The target was a cystatin family protein from Streptomycetaceae.

Target sequence: MHTTRRFKGRAALAALCGVVLAATLSTTQAQADPAPGGWTKSDPNSPTAQEITQWAATRLNATSNSAYLNAVTQRVDLQTQVVAGTVYRTEFIWAPTNCLKNSGTPEEECSVIPGAPQELCIAKIYDRPWEHSRELTEFECNRINS

Starting binder sequence: MPSVEELQEIFLKIQTAVMYAFAEKFKERYGEGPEAKKELKRISDLILEVMVSAFYSFLKDYLQ

The two are predicted to dock like this:
């Protein structure tokens, strides 16, 4: 992975917030109420952070052009936003492993290739578990070594 | 005094519990056919909007 992979979903969330924000933005930022969606930091080593980050990594592996799985090597940050559901912003480092994607090997059993290039990924996930809905709405991965 | 982070964590738990309970009660009364699922989604979105709006109104007062 030598180039940045980027995906932006222009979700319906933006449309709803856009209508309200457009009205407030025309008045500039004098004494505006906090908009829904203020970000707060969460423990990146919490069970939620582990589960959300692994989910994002599995989705990114599925859309990658690589024949090999990448594995998360470090959870860097988790941020959470209240937005008629939950938006997570997870930041993690991952690197290629010795596992082929279609081998059936679980990602946790794969070994990172020593010296392989690492990427820093940031992903946004919109989660509504009562609807069994979870969507990767945005991600960006950038190479971090060299 | 709870931090904003702690209040948001509590709110998310309440939101999740409310939405699961609403979905369960709705399905018991109206079933799970395509029209019922569409209506469940429509009303659930309204409930979420109200809950989030109320939460941020509360936070505005709390942060003063």
């Amino acid at each position: 992975m030598h180039t940045t992979r980027r995906f932006k979903g222009r979700a319906a969330l933006a449309a709803l917030c856009g209508v309200v924000l457009a009205a407030t933005l025309s008045t500039t930022q004098a004494q505006a109420d906090p908009a829904p969606g203020g970000w707060t930091k969460s423990d990146p080593n919490s069970p939620t952070a582990q589960e959300i980050t692994q989910w994002a990594a599995t989705r990114l592996n599925a859309t990658s052009n690589s024949a090999y799985l990448n594995a998360v090597t470090q959870r860097v940050d988790l941020q959470t936003q209240v937005v008629a559901g939950t938006v997570y912003r997870t930041e993690f480092i991952w690197a290629p492993t010795n596992c082929l994607k279609n081998s059936g090997t679980p990602e946790e059993e794969c070994s990172v290739i020593p010296g392989a290039p690492q990427e820093l990924c940031i992903a946004k996930i919109y989660d509504r578990p009562w609807e069994h809905s979870r969507e990767l709405t945005e991600f960006e991965c950038n190479r971090i070594n060299s | 005094m709870p931090s904003v982070e702690e209040l948001q964590e509590i709110f998310l738990k309440i939101q999740t519990a409310v939405m699961y309970a609403f979905a369960e009660k709705f399905k018991e009364r109206y079933g799970e056919g395509p029209e019922a699922k569409k209506e469940l989604k429509r009303i659930s979105d309204l409930i979420l909007e109200v809950m989030v709006s109320a939460f941020y109104s509360f936070l505005k007062d709390y942060l003063q």

All structures and binding effects described here were computed, and none was measured.

## Variant 1: positions 15 and 19

Predicted binding worsened sharply with asparagine in place of Gln15 and isoleucine in place of Met19, both on the binder's first helix. Gln15 had hydrogen-bonded to the backbone of target Gly85, and both original residues had rested against target Trp130. The variant could not be placed reliably on the target, and neither mutation could be blamed alone. The starting design remained the parent sequence.

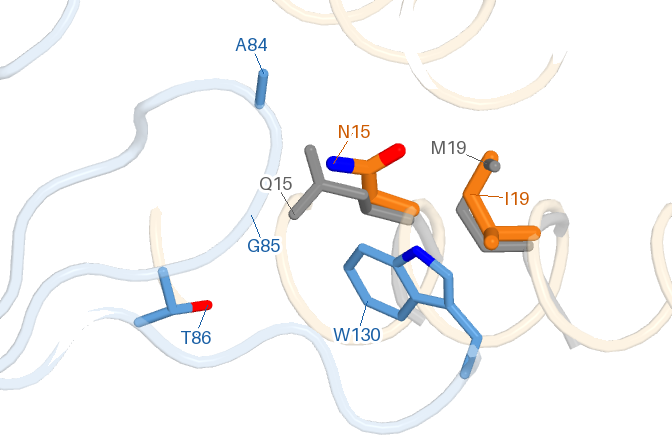
Asparagine in place of Gln15 and isoleucine in place of Met19, overlaid on the earlier pose near target Gly85 and Trp130, with old side chains gray, new ones orange and target residues blue. These views use one predicted model apiece and draw its polar contacts as dashes; the text goes by what most predictions agree on, which may be fewer bonds.

## Variant 2: position 12

Glutamine in place of Leu12 made the binder bind better in the prediction. On the first helix, leucine had made nonpolar contact with target Val82 and Thr86, whereas glutamine hydrogen-bonded to target Tyr88. The binder shifted, and its Val52 and Tyr56 stopped packing against target Val82. A flexible amide may have suited the hydroxyl-bearing target residues here better than a hydrocarbon did. This variant became the parent sequence.

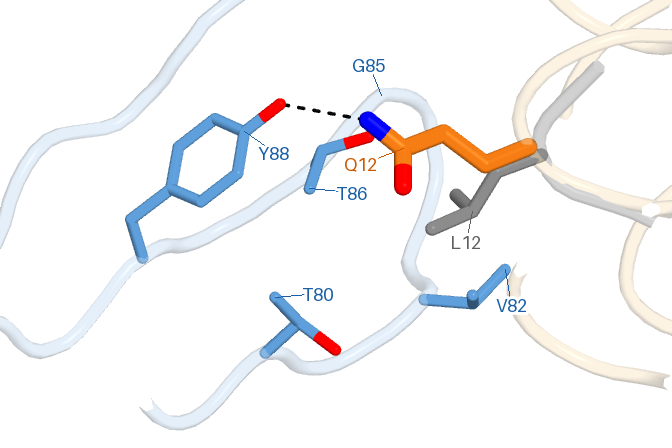
Glutamine in place of Leu12, with target Val82, Thr86 and Tyr88.

## Variant 3: position 56

Phenylalanine in place of Tyr56, on the second helix, was predicted to make binding neither tighter nor looser. Removing the hydroxyl cost a hydrogen bond to the backbone of target Val82, but the ring stayed against target Pro36 and Gly37 and also met Val82. Binder Gln12 switched its hydrogen bond from target Tyr88 to Thr80, while binder Gln15 and Phe55 gained packing against target Gly85 and Val82, respectively. The hydroxyl appeared dispensable, but the mutation was not kept.

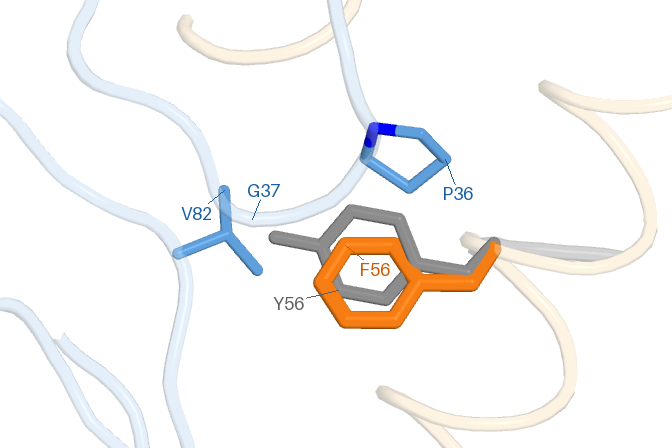
Phenylalanine in place of Tyr56 near target Pro36, Gly37 and Val82, with the old binder overlaid on the new pose.

## Variant 4: position 19

For predicted binding, lysine in place of Met19 was very harmful. Methionine had lain against target Trp130, and with lysine no dependable binding arrangement emerged. The two side chains are similarly long and flexible, so the likely problem was putting a charge where nonpolar surface had covered the indole ring. Met19 stayed.

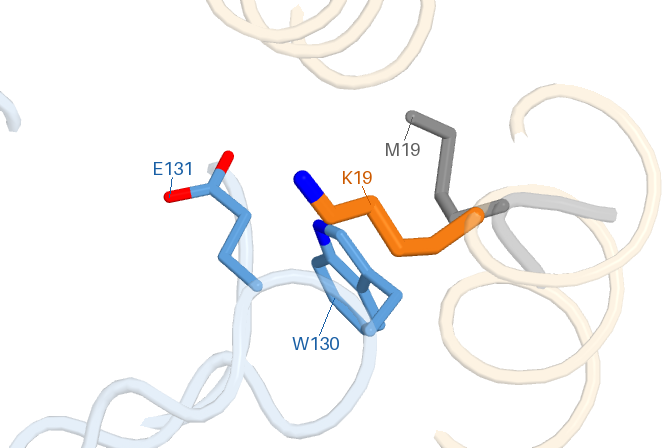
Lysine in place of Met19, overlaid on the earlier pose beside target Trp130 and Glu131.

## Variant 5: position 20

The variant with methionine in place of Tyr20 was judged far worse than the parent sequence in computed binding. This first-helix tyrosine had packed against target Pro129 and Trp130 and hydrogen-bonded to the Pro129 backbone. Methionine kept the packing but lost the bond, and binder Gln15 gained packing against target Gly85. Nonpolar contact alone seemed insufficient, although the value of the hydroxyl could not be separated from that of the ring. Tyr20 was retained.

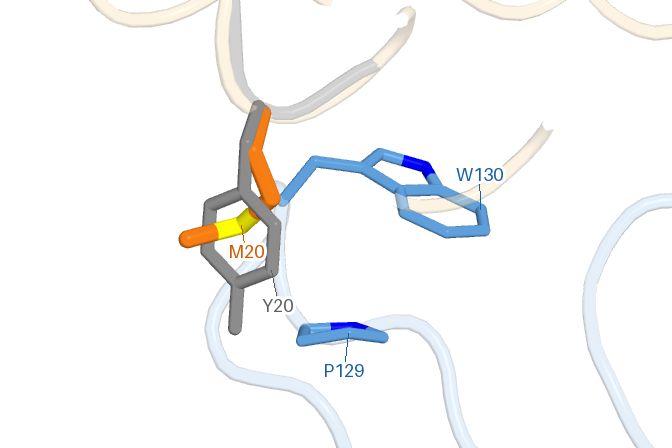
Methionine in place of Tyr20 near target Pro129 and Trp130, with the old binder overlaid on the new pose.

## Variant 6: position 8

Modelled binding held with alanine in place of Gln8. From the first helix, glutamine had hydrogen-bonded to target Thr40 and the Thr80 backbone and touched target Val82. Alanine only rested against Thr40, while binder Phe55 and Tyr56 gained packing against Val82. Either the hydrogen bonds contributed little or the new packing offset their loss. The parent sequence was unchanged.

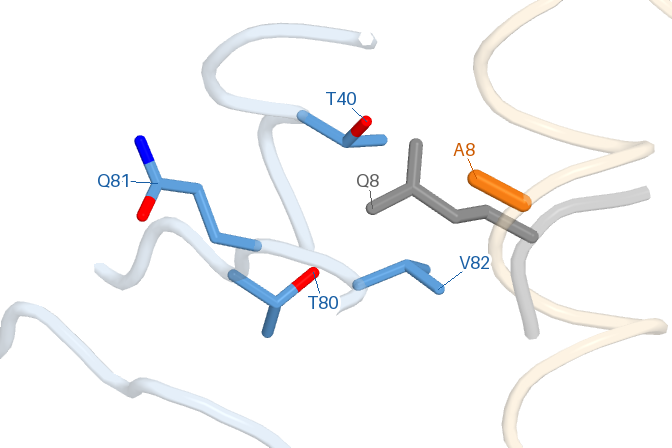
Alanine in place of Gln8, with target Thr40, Thr80 and Val82.

## Variant 7: position 16

Isoleucine in place of Thr16 left the binder predicted to bind much as before. Threonine, on the first helix, had contacted target Trp130, and isoleucine reached target Pro129 as well. Both side chains branch close to the backbone, which may explain the tolerance. The extra nonpolar contact brought no evident benefit, and the mutation was not carried forward.

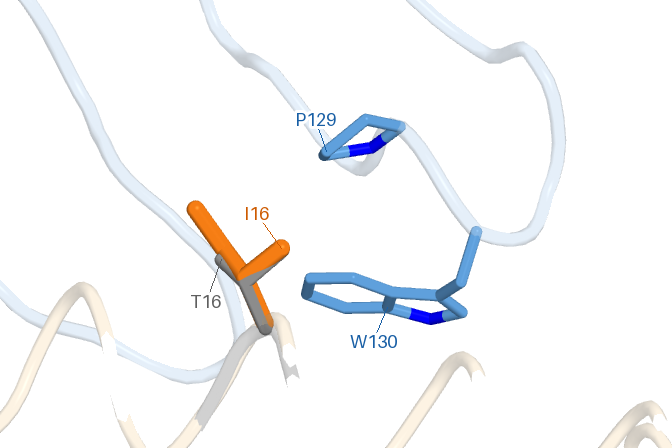
Isoleucine in place of Thr16 near target Pro129 and Trp130, with the old binder overlaid on the new pose.

## Variant 8: position 16

Aspartate in place of Thr16 was expected to give a looser binder than the parent sequence. Where threonine had sat against target Trp130, aspartate only grazed it and Pro129, although binder Gln15 gained packing against target Gly85. Since isoleucine had been tolerated, the probable cause was a carboxylate, which prefers water, facing these largely nonpolar rings. Thr16 stayed.

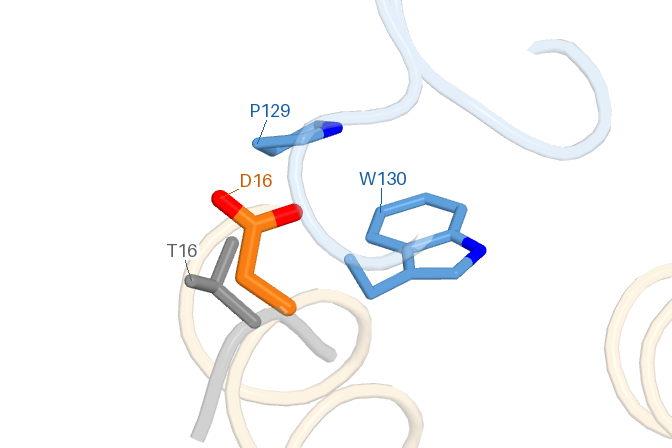
Aspartate in place of Thr16, with target Pro129 and Trp130.

## Variant 9: position 48

Methionine in place of Leu48 was highly detrimental to modelled binding. Leucine had reached from the second helix to target Ala84 and Trp130. The variant's position on the target was too uncertain to reveal new contacts. Both residues are hydrophobic, so methionine's greater length or flexibility may have fitted this space poorly. The mutation was dropped.

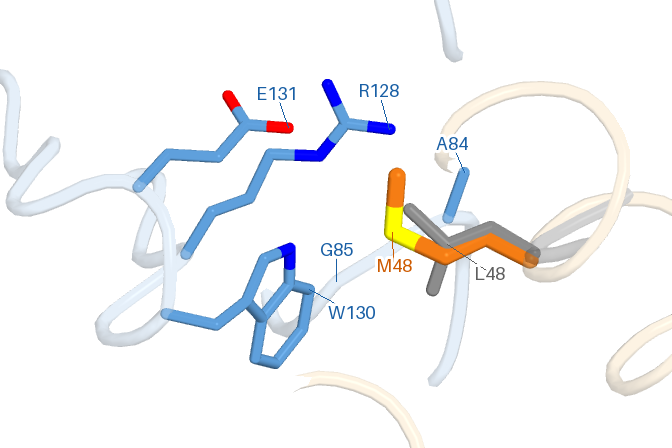
Methionine in place of Leu48, overlaid on the earlier pose near target Ala84, Arg128 and Trp130.

## Variant 10: position 12

Compared with the parent sequence, the variant with phenylalanine in place of Gln12 had far worse predicted binding. Glutamine had hydrogen-bonded to target Tyr88, which a phenyl ring cannot do, and no trustworthy complex was obtained. Leucine had also lacked that bond yet had a defined interface, suggesting that the ring's rigid bulk added to the damage. Gln12 was kept.

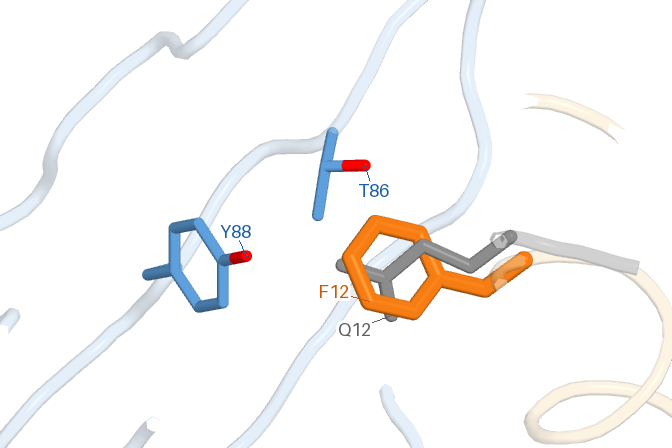
Phenylalanine in place of Gln12, with target Thr86 and Tyr88.

## Variant 11: position 45

Computed binding fell steeply with glutamine in place of Asp45. This second-helix aspartate had formed a salt bridge with target Arg128, despite lying near the like charge of target Glu131. The neutral, longer glutamine left the binder without a well-defined placement. Lost attraction to Arg128 was one plausible cause, but charge and length had changed together. The parent sequence retained Asp45.

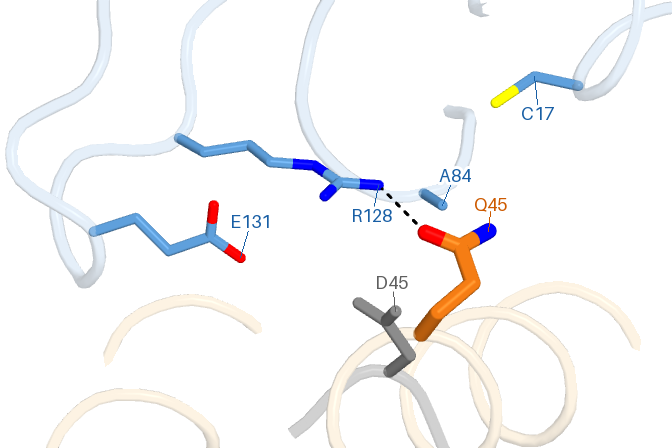
Glutamine in place of Asp45, with target Ala84, Arg128 and Glu131.

## Variant 12: positions 49 and 56

Aspartate in place of Glu49, together with phenylalanine in place of Tyr56, made no appreciable difference to predicted binding. On the second helix, Glu49 had made no consistent contact, and aspartate merely brushed target Ala84. Phenylalanine kept contact with target Pro36 but lost both Gly37 and the hydrogen bond to the Val82 backbone. This again suggested that the hydroxyl was optional. Neither mutation was carried forward.

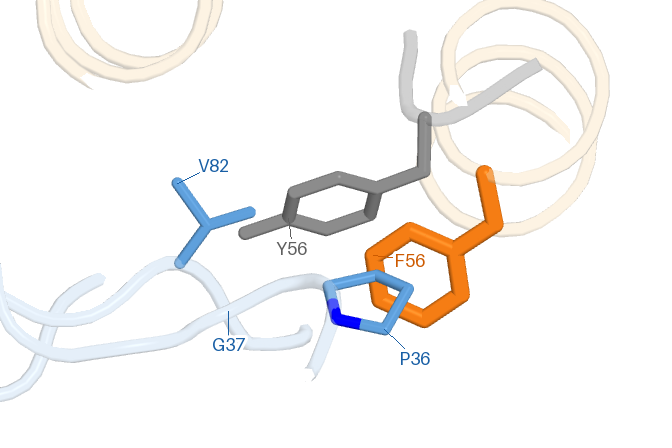
Phenylalanine in place of Tyr56, with target Pro36, Gly37 and Val82.

## Variant 13: position 41

Arginine in place of Lys41 was predicted to make a much looser binder. From the second helix, lysine had lain along target Glu131 and formed a salt bridge with it, close to the positive charge of target Arg128. Arginine preserved the charge, yet gave no reliable model of the complex. Its broader guanidinium group may have been harder to accommodate beside Arg128. Lys41 stayed.

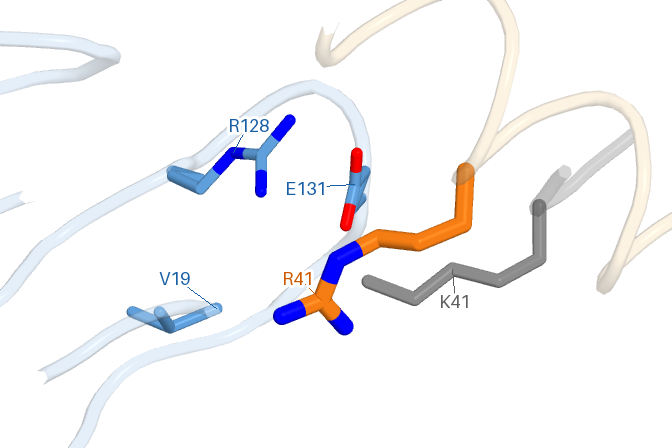
Arginine in place of Lys41, with target Arg128 and Glu131.

## Variant 14: position 20

For computed binding, arginine in place of Tyr20 was severely harmful. Tyrosine had covered target Pro129 and Trp130 while bonding to the Pro129 backbone, and the variant could not be positioned with any certainty. Arginine can donate hydrogen bonds and methionine had supplied packing, so their shared failure suggested a need for tyrosine's combination of an uncharged ring and a well-placed donor. The mutation was discarded.

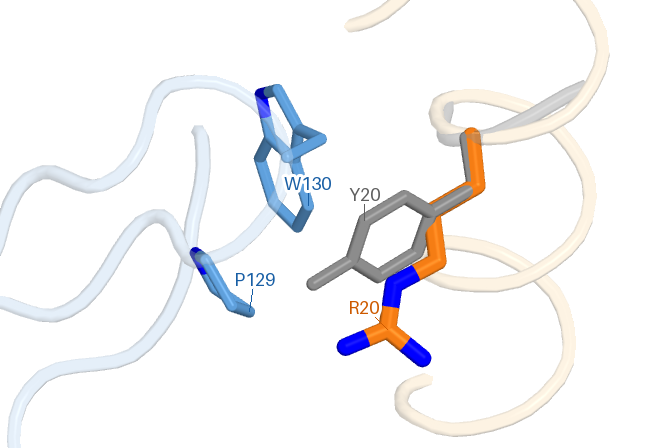
Arginine in place of Tyr20, overlaid on the earlier pose beside target Pro129 and Trp130.

## Variant 15: position 12

The variant with histidine in place of Gln12 was judged worse than the parent sequence in modelled binding. Histidine exchanged the hydrogen bond to target Tyr88 for one to Thr86 and packed against target Val82 and Thr86. Binder Gln15 gained packing against target Gly85, as did binder Val52 and Phe55 against Val82, while binder Thr16 lost target Trp130. These contacts did not readily explain the decline, though both rings tried here had fared worse than glutamine, which was kept.

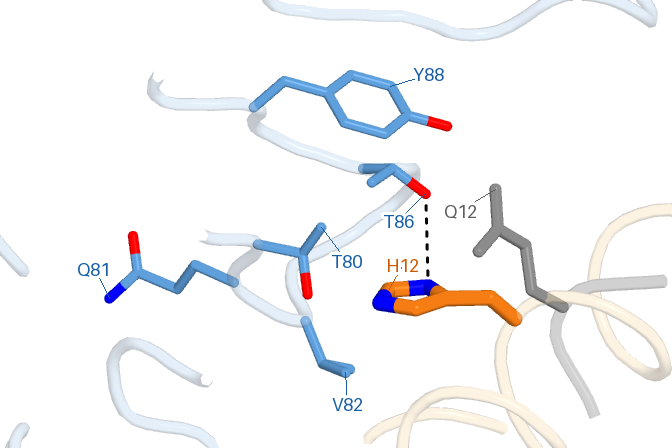
Histidine in place of Gln12, with target Val82, Thr86 and Tyr88.

## Variant 16: positions 8 and 48

Predicted binding improved with asparagine in place of Gln8 and alanine in place of Leu48. Asparagine kept the hydrogen bond to target Thr40 and the contact with Val82, but lost the bond to the Thr80 backbone. Alanine still touched target Ala84 but no longer reached Trp130.

The binder settled into a different position. Its Gln12 gained a hydrogen bond to target Thr86, its Phe55 met target Val82, and its Thr16 moved from target Trp130 to Pro129. Binder Asp45 lost its salt bridge to target Arg128, so that bridge was apparently not essential in this arrangement. The shorter side chains may have allowed a better overall fit, but neither was tested alone. Both mutations entered the parent sequence.

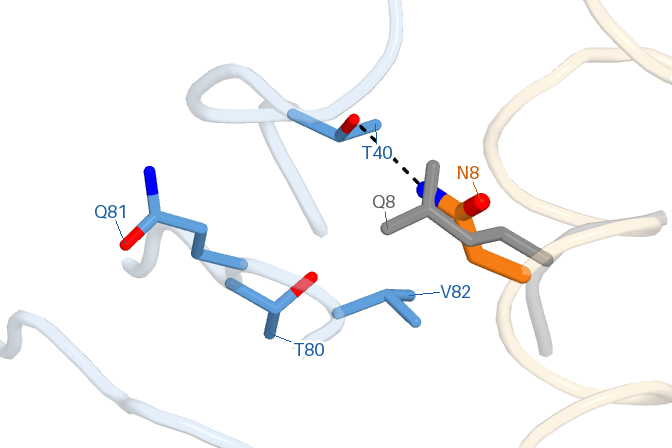
Asparagine in place of Gln8, with target Thr40, Thr80 and Val82.

## Variant 17: position 23

Isoleucine in place of Ala23 made the binder bind better in the model. Alanine had made no lasting contact with the target, whereas isoleucine reached target Trp130 and the binder shifted again. Position 23 lay about one turn beyond Met19 and Tyr20 on the first helix, so the larger side chain probably extended their nonpolar surface around the indole ring. This variant became the parent sequence.

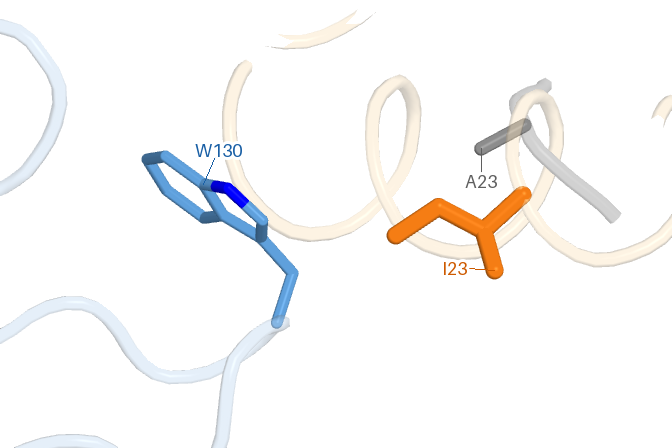
Isoleucine in place of Ala23, with target Trp130.

## Variant 18: position 41

Leucine in place of Lys41 was expected to loosen binding relative to the parent sequence. The salt bridge and packing with target Glu131 gave way to a glancing contact, and the binder moved. Any relief from repulsion by target Arg128 apparently failed to compensate. Together with the arginine result, this suggested that both lysine's charge and its slim shape mattered. The mutation was not kept.

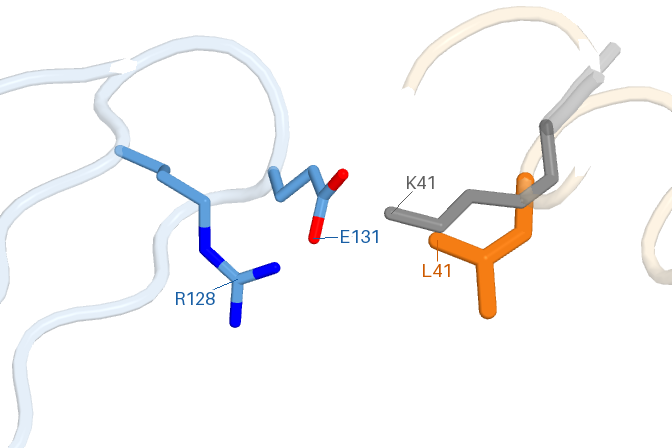
Leucine in place of Lys41, with target Arg128 and Glu131.

## Final design and target preferences

The best design was variant 17, with far better predicted binding than the start and a confidently modelled interface. It carried asparagine in place of Gln8, glutamine in place of Leu12, isoleucine in place of Ala23 and alanine in place of Leu48.

Final binder sequence: MPSVEELNEIFQKIQTAVMYAFIEKFKERYGEGPEAKKELKRISDLIAEVMVSAFYSFLKDYLQ

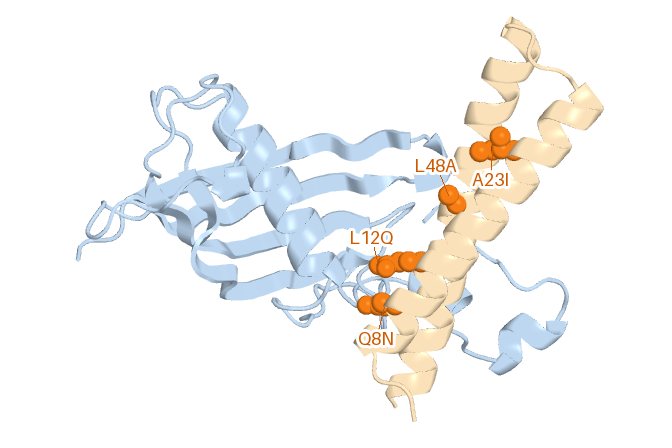
The whole final complex, with the target pale blue, the binder pale orange and side chains that differ from the start as orange spheres.

The predictions favored surrounding target Trp130 with uncharged side chains from the binder's first helix. Met19 and Ile23 supplied nonpolar surface, while Gln15 and Tyr20 combined packing with hydrogen bonds to the target backbone at Gly85 and Pro129, respectively. Tyr20 also met target His132 in the final complex. Binder position 16 accepted threonine or isoleucine.

Near target Thr86, the predictions favored a flexible amide at binder position 12. Target Val82 was covered by binder Asn8, Phe11, Phe55 and Tyr56, and target Val83 by binder Val52. Position 8 tolerated alanine and position 56 phenylalanine. Binder Phe11, Val52 and Phe55 were never varied, nor was Glu5, which contacted target Ser42 and Asp43, so their importance remained untested.

On the second helix, the predictions favored lysine at 41 opposite target Glu131, aspartate over glutamine at 45, and alanine at 48 against target Ala84, at least when paired with Asn8. The binder changes they argued against were charged side chains at 16, 19 or 20, methionine at 20 or 48, rings at 12, arginine or leucine at 41, and the combination of Asn15 with Ile19.